# Substitutions in a minibinder against a DUF1841 family protein

The target was a DUF1841 family protein from Sphaerisporangium, possibly a single domain of the full protein. Its site combined nonpolar side chains on several helices with a long, proline-rich loop.

Target sequence: MIWKRRRAPSLVDLARKWKPDPAYDYSLGVRDILWEEVPEARAAINALEGVEPGGSPVPVPQDNPYMYFLHIWEALFLPALEAGDLPILRKLMQAFERILAMGSEIVDESFEMMFLKELRRRVDTFGHSYGPLVRQKVLVESP

Starting binder, 78 residues: MKLTKKQLLSRKKIYKKIQKKFDKSMIEIALKISDEELEELLIEKFDEILEDAEEEDYNFVVDDYFYIKKRIKALKKQ

Modelled complex:
Amino acid sequence: MIWKRRRAPSLVDLARKWKPDPAYDYSLGVRDILWEEVPEARAAINALEGVEPGGSPVPVPQDNPYMYFLHIWEALFLPALEAGDLPILRKLMQAFERILAMGSEIVDESFEMMFLKELRRRVDTFGHSYGPLVRQKVLVESP
Amino acid sequence: MKLTKKQLLSRKKIYKKIQKKFDKSMIEIALKISDEELEELLIEKFDEILEDAEEEDYNFVVDDYFYIKKRIKALKKQ
């Protein structure tokens, strides 16, 4: 008899109890909106999905919207803010409007977790570029 | 379903493990083998991922298994 210190459950046992999380289905929607609206994001999206030299021939999409938001935050949003790159920032604002228009609570929560604090901090200098859905979140939820 | 920073970092680590286990050569194999062999492959790789995962992430790992399986099966039908 062999003692086990830690028992990891099997995939098969967990799959019998599995309840699909529809939030993960929306990640491709977020990905596609970013891909379409922000051509500058395509290299970062490819890197996240493993489409690089030596990477997978089949993209491995992220099924959590936050992973796309985090990667875009690091690769585009913060650098564009620091550089004052208004064309990229405007494209991101257009993408954000379409993303929030999806009407997904989980997409909205992930968006708020990633971007809302910085968007609020910048409302006096950049808020004229915010679309109506971004403005609603920035102005209604005052800290 | 609000995710904490800890949960998001934990899921980022899980995603990187998936990407390492399903690199280019592994995906090429997965596209060519039978559905029964694919199921065995997926179970093996995701059991390995579960060994290091936190309990709060178990459903996330299972979600990933089903999405990867669905994507591979769709590509095999082309």

In the starting model, binder helices 3 and 4 lay against target L11, L14, A15 and W18. Binder helices 1 and 2 and part of helix 4 met the target loop running from G50 to N64. All structures and effects on binding here came from prediction, so they are plausible estimates rather than measurements.

## Around the proline-rich loop

The first mutant combined Q19K, D23P and Y67F, and it came out behind the starting design in the prediction. Binder Q19, on helix 1, had hydrogen-bonded to the backbone of target L48. Loop residue D23 had grazed target S56, and Y67 on helix 4 had rested against target Y24. The mutant could not be placed reliably on the target, so no new contacts showed which substitution was responsible.

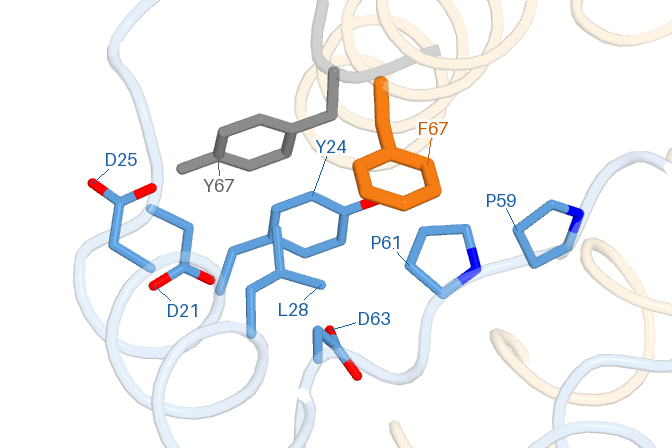
Binder Y67F near target Y24, L28, P59 and P61, with the old side chain in gray, the new one in orange and target residues in blue. Throughout, dashed lines are the polar contacts of just the one model drawn; the text counts only contacts that most of the models share.

Y15M, Q19K and R71Y together were favored by the calculation. At binder position 15, tyrosine had packed against target Q62 and D63 and hydrogen-bonded to the latter, whereas methionine lay against target E49 and V60. Binder K19 replaced the bond to target L48 with bonds to the backbone of target G50, S56 and V58. A lysine ammonium group suits a loop with exposed carbonyl oxygens. On helix 4, R71 had only brushed target P59, but Y71 covered both V58 and P59. Any of these changes could have offset the packing lost by binder L8, K12 and K24. All three were carried forward in the running best.

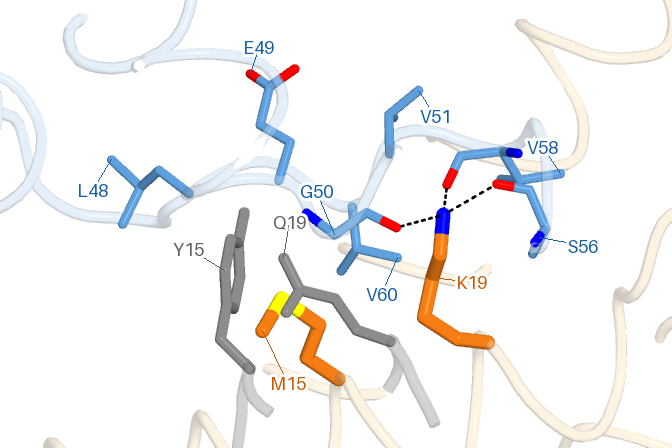
Binder Q19K and Y15M with target L48, E49, G50, S56, V58 and V60.

The calculation disfavored I68V, on helix 4. Both side chains packed against target V58, so the contact partner did not explain the result. Valine is one carbon smaller and may have filled the space less well.

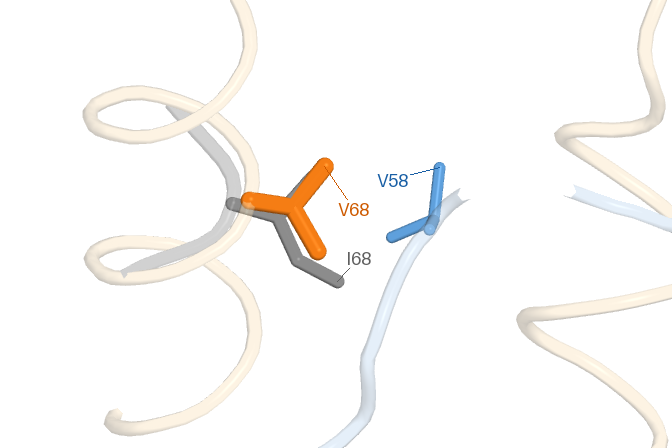
Binder I68V beside target V58.

## The W18 and Y24 surface and the neighboring loop

D63N, also on helix 4, came out ahead in the prediction. The binder aspartate had hydrogen-bonded to target W18 and packed against W18 and Y24, but it sat near the negative charge of target D21. Asparagine kept the hydrogen bond and the Y24 contact with almost the same shape and no charge. Relief of repulsion was the likely reason for the gain, which came despite lost contacts at binder K19, V62 and D64. N63 joined the running best.

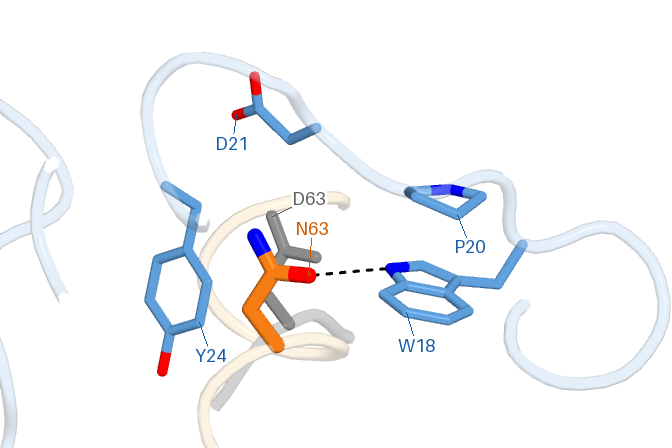
Binder D63N with target W18, D21 and Y24.

A mutant carrying K19G, Y65M and F66Y was strongly disfavored by the calculation and had no dependable pose. Glycine removed the side chain that had lain against target G50 and S56, and it also tends to destabilize helices. The other substitutions altered helix 4 rings that had covered target L11 (binder Y65) and target A15 and W18 (binder F66). Their separate costs could not be assigned.

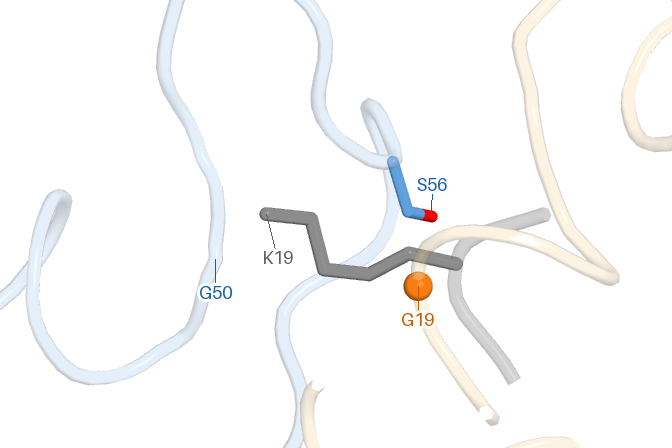
Binder K19G next to target G50 and S56.

With L3N, in the binder's N-terminal loop, the design came out behind in the prediction. Leucine had made only glancing contact with target N64. Asparagine hydrogen-bonded to it, but the bond from the binder M1 backbone to that same residue disappeared. The new bond may simply have displaced an existing one, and contacts gained by binder R11, K19 and V62 did not rescue the mutant.

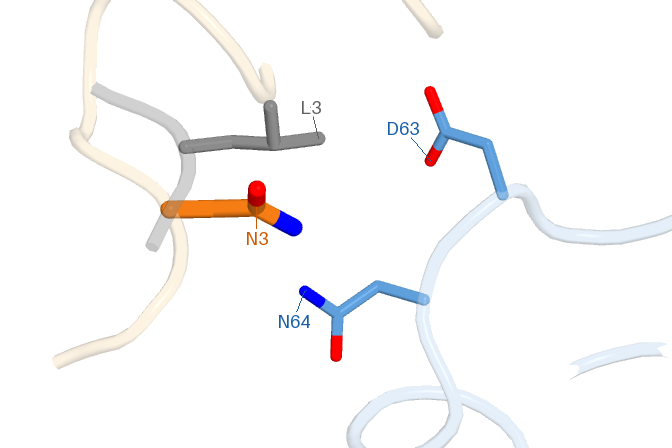
Binder L3N near target D63 and N64.

The calculation favored the combination of M26A, N59G, F60L and Y67F. Binder position 26, on helix 2, had no persistent target contact before or after, and G59 gave up only a faint approach to target W18 and D21. Binder L60 kept the contact with target D63 and added Y24. Binder F67 lay against target L28, P59 and P61 as the tyrosine had, in a nonpolar setting with little apparent use for a hydroxyl.

Elsewhere, binder L3 settled against target N64 and M67 as binder M1 lost its bond to N64, and binder R11 traded a salt bridge with target D63 for a hydrogen bond to the target P61 backbone. No single substitution could be credited, and all four entered the running best. Q19K and Y67F had now both appeared in favored mutants, which cast suspicion on D23P in the first mutant, although the backgrounds differed.

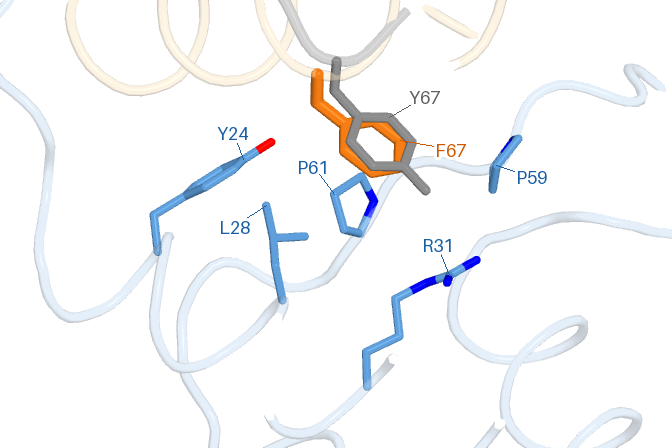
Binder Y67F among target Y24, L28, P59 and P61.

N63Q came out about level with the running best and was not kept. The longer amide still touched target Y24, but its hydrogen bond moved from target W18 to the backbone of target D21, against which it also packed. One neutral amide apparently served about as well as the other.

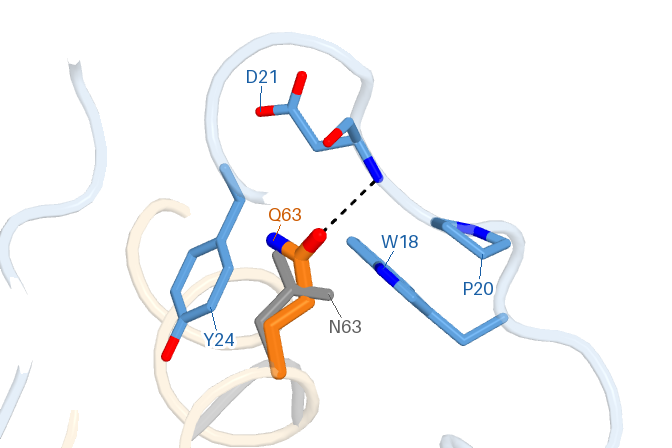
Binder N63Q with target W18, D21 and Y24.

L8Y, L60F and I68V left the design far behind in the prediction. Binder Y8 still met target M67 and V68 still met target V58, while F60 kept target D63 but lost Y24. Binder L3 also came away from target N64 and M67, perhaps crowded by the larger ring at position 8. I68V had been disfavored alone and probably contributed.

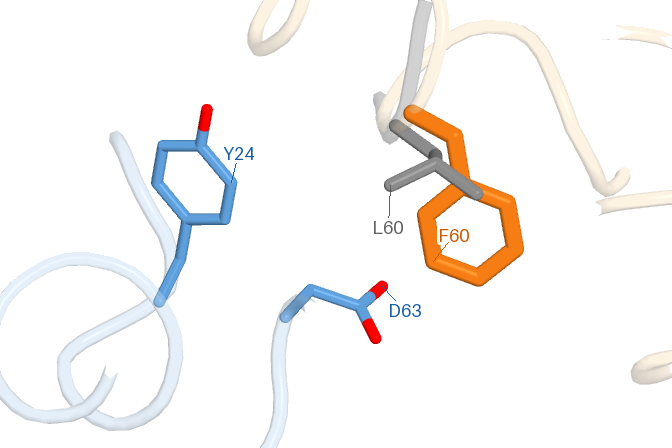
Binder L60F beside target Y24 and D63.

The set R11H, D47R and F66L was heavily disfavored by the calculation. Binder R11 had hydrogen-bonded to the backbone of target P61, D47 on helix 3 had bonded to the backbone of target L11, and F66 had covered target A15 and W18. No trustworthy pose emerged for comparison. Chemically, each change was suspect: histidine lacks arginine's reach, arginine cannot accept a backbone hydrogen bond as aspartate does, and leucine offers less surface than phenylalanine.

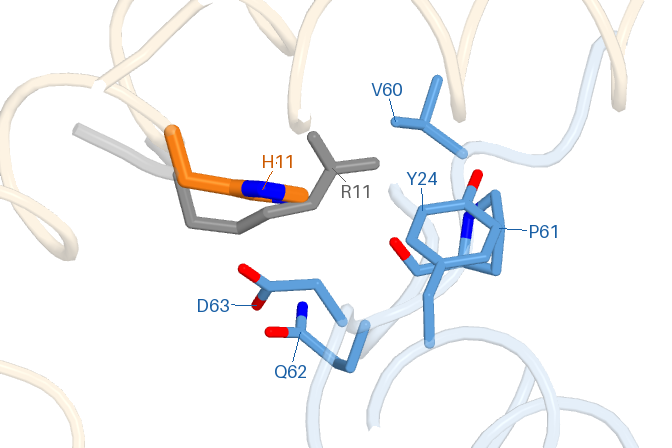
Binder R11H laid onto the earlier design's pose, near target Y24, P61 and D63.

K19R on its own came out behind in the prediction. The binder lysine had hydrogen-bonded to the backbone of target E49, G50, S56 and V58, whereas arginine retained only packing against G50. Since the charge was unchanged, the loop seemed to prefer the compact tip of lysine to a broad, flat guanidinium group.

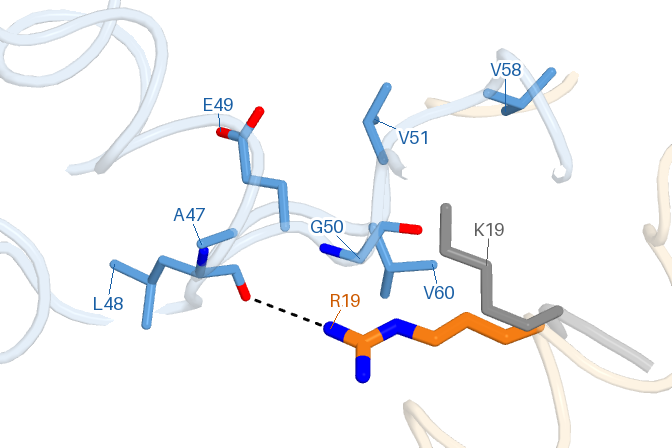
Binder K19R with target E49, G50, V58 and V60.

## The target's N-terminal segment

The calculation strongly disfavored L50Y, E51A, N63H and F67Y in combination. On helix 3, L50 had packed against target L11 and L14. Tyrosine kept L14 but left L11 for target P9 and S10, bonding to the P9 backbone, while binder Y58 lost its own contact with P9. Binder A51 gave up a marginal approach to target R6 and A8. On helix 4, H63 touched target W18 and Y24 without the hydrogen bond, and Y67 lost target P59. The new backbone bond apparently did not repay these scattered losses.

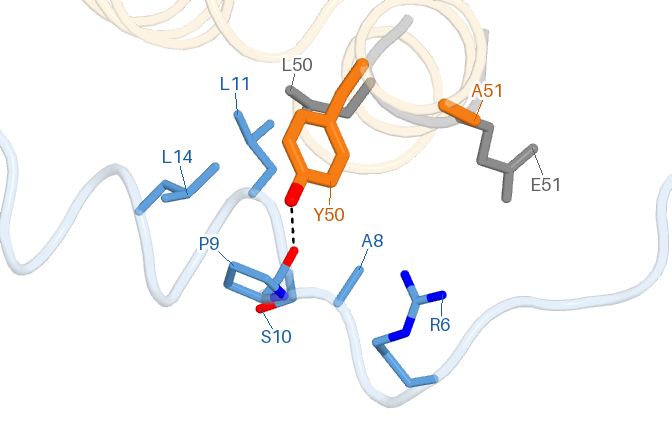
Binder L50Y and E51A along target R6, A8, P9, S10, L11 and L14.

Y58M, on helix 4, fell behind the running best in the prediction. Methionine reached target P9 and L14 just as tyrosine had, so the contacts offered no clear cause. A rigid aromatic ring may have matched the face of the proline better than a flexible chain.

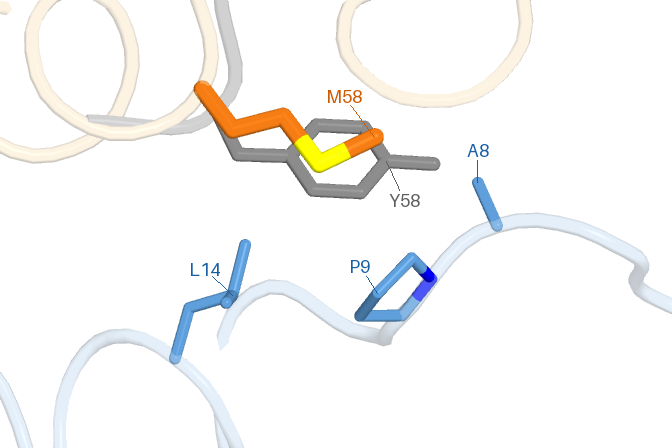
Binder Y58M against target A8, P9 and L14.

## The contact faces of binder helices 1 and 4

Together, L8Q, I18V, K19R and A74S came out far behind in the prediction. On helix 1, polar Q8 lost target M67, and the shorter V18 lost target V60 and only skimmed V58. Binder R19 bonded to the backbone of target G50 and V58 but not E49 or S56. Position 74 on helix 4 had no lasting contact in either form. Binder L3 and F22 also lost contacts, and gains that included a salt bridge from binder K70 to target D32 did not compensate.

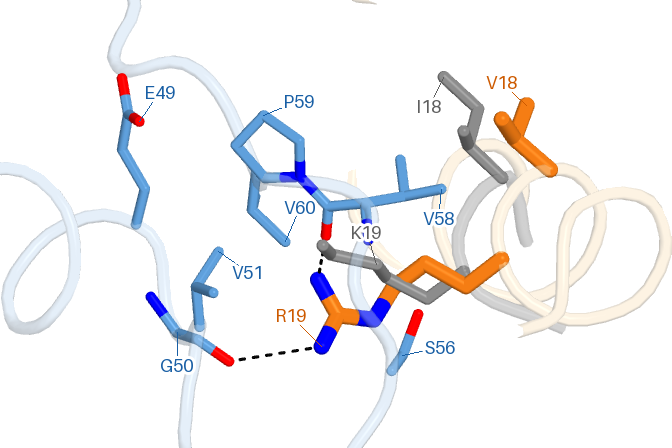
Binder K19R and I18V with target E49, G50, S56, V58 and V60.

The mutant with L3Q, R11Q and Y71F was sharply disfavored by the calculation, and its placement on the target was uncertain. Glutamines replaced both the leucine lying against target N64 and M67 and the arginine reaching the target P61 backbone, while the ring over target V58 and P59 lost its hydroxyl. Which change mattered most remained unresolved.

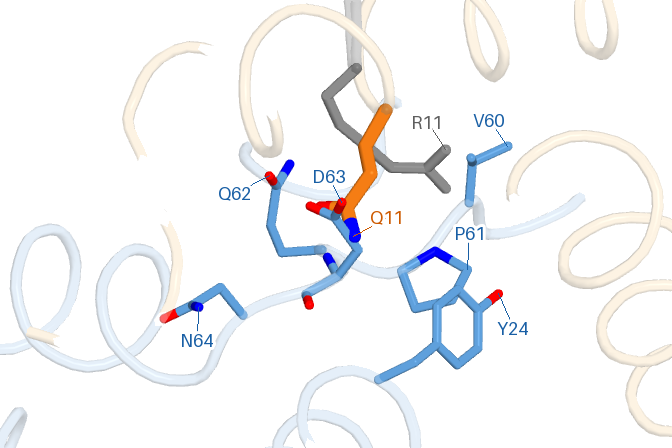
Binder R11Q superimposed on the earlier design's pose, near target P61, Q62, D63 and N64.

K2M, M15W, K19N and Y58F put the design far behind in the prediction. Binder position 2 moved from target Y66 to M113. Binder W15 kept target E49 and V60 and added G50, and F58 kept target P9 and L14. The clearest loss was at binder N19, which made none of lysine's backbone bonds and scarcely reached target V58. Its shorter side chain was a plausible cause, though not an isolated one, and binder F22 and L60 lost contacts too.

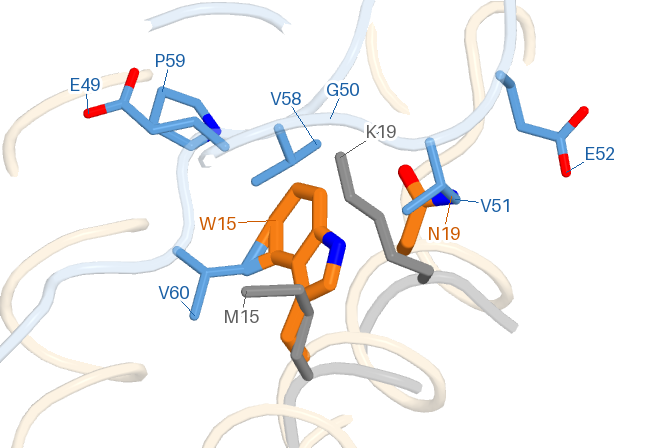
Binder K19N and M15W with target E49, G50, V58 and V60.

The calculation disfavored L8M, R11M and F66Y by a wide margin and gave no reliable arrangement of the complex. Binder L8 had packed against target M67, and F66 against target A15 and W18. Methionine at position 11 could not supply arginine's hydrogen bond to target P61. Every mutant altering binder R11 or F66 had fared much worse, but neither position had been changed alone.

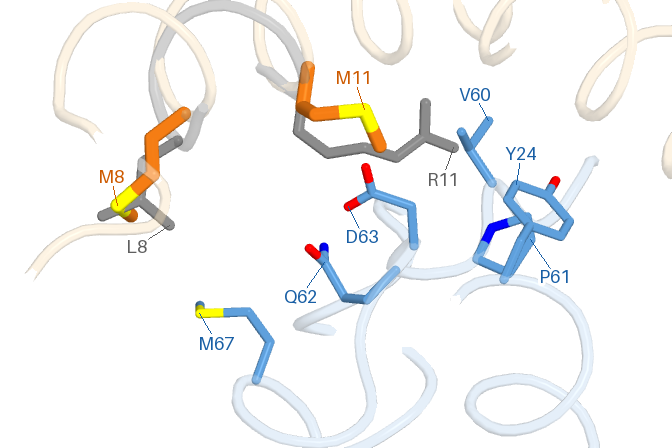
Binder R11M and L8M laid onto the earlier design's pose, near target P61, D63 and M67.

N63T came out far behind in the prediction. Threonine still hydrogen-bonded to target W18, but it lost target Y24 and the binder shifted. Binder L8 and R11 moved against target I106, while the contacts of L3 with target N64 and M67 and of R11 with target P61 disappeared. Neutrality and a hydrogen bond were evidently not enough here. Threonine's branching close to the backbone may have suited this helical position poorly.

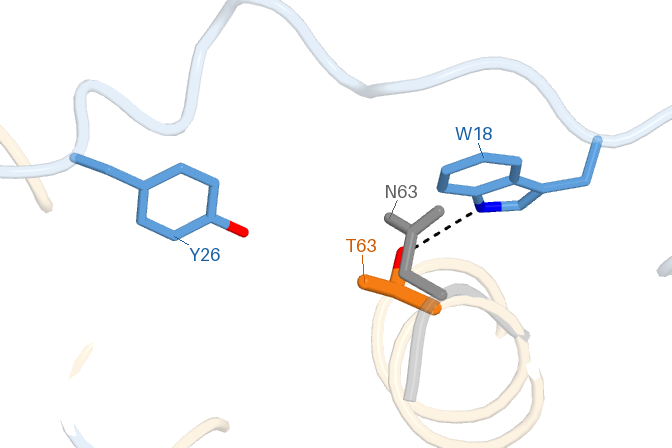
Binder N63T near target W18 and Y26, with the old binder laid onto the new pose.

## The whole interface

The best design overall carried Y15M, Q19K, M26A, N59G, F60L, D63N, Y67F and R71Y. It came out far ahead of the starting design in the prediction, with a confidently modelled interface.

Final binder: MKLTKKQLLSRKKIMKKIKKKFDKSAIEIALKISDEELEELLIEKFDEILEDAEEEDYGLVVNDYFFIKKYIKALKKQ

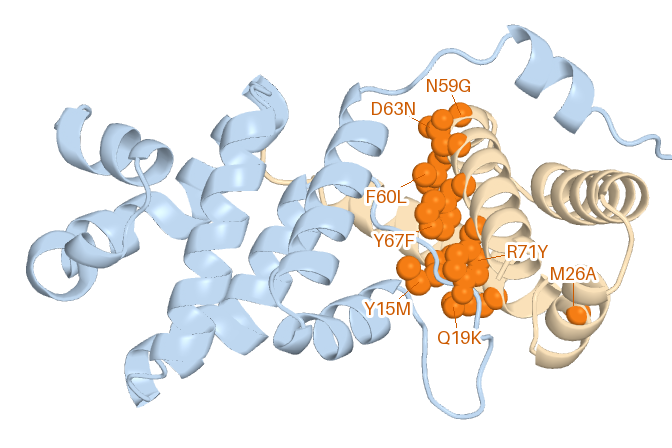
The final complex, with the target in pale blue, the binder in pale orange and side chains that differ from the start as orange spheres.

At the target's proline-rich loop, the predictions favored backbone hydrogen bonds surrounded by nonpolar packing. Binder K19 bonded to the backbone between target E49 and V58, and binder R11 reached target P61. Binder M15, I18, I27 and I68, with the rings of F67 and Y71, covered the target stretch from P57 to P61. Leucines at binder positions 3 and 8 met target M67.

Across the target surface from P9 to W18, the favored design used binder I43, F46, L50, Y58, V62, Y65 and F66 as a hydrophobic face, with binder D47 bonding to the target L11 backbone. Beside target W18, D21 and Y24, the predictions preferred a neutral amide, asparagine or glutamine, at binder position 63.

Single substitutions argued against aspartate or threonine at binder position 63, arginine at 19, valine at 68, methionine at 58 and asparagine at 3. Combined substitutions suggested, less firmly, leaving binder L8, R11 and F66 in place.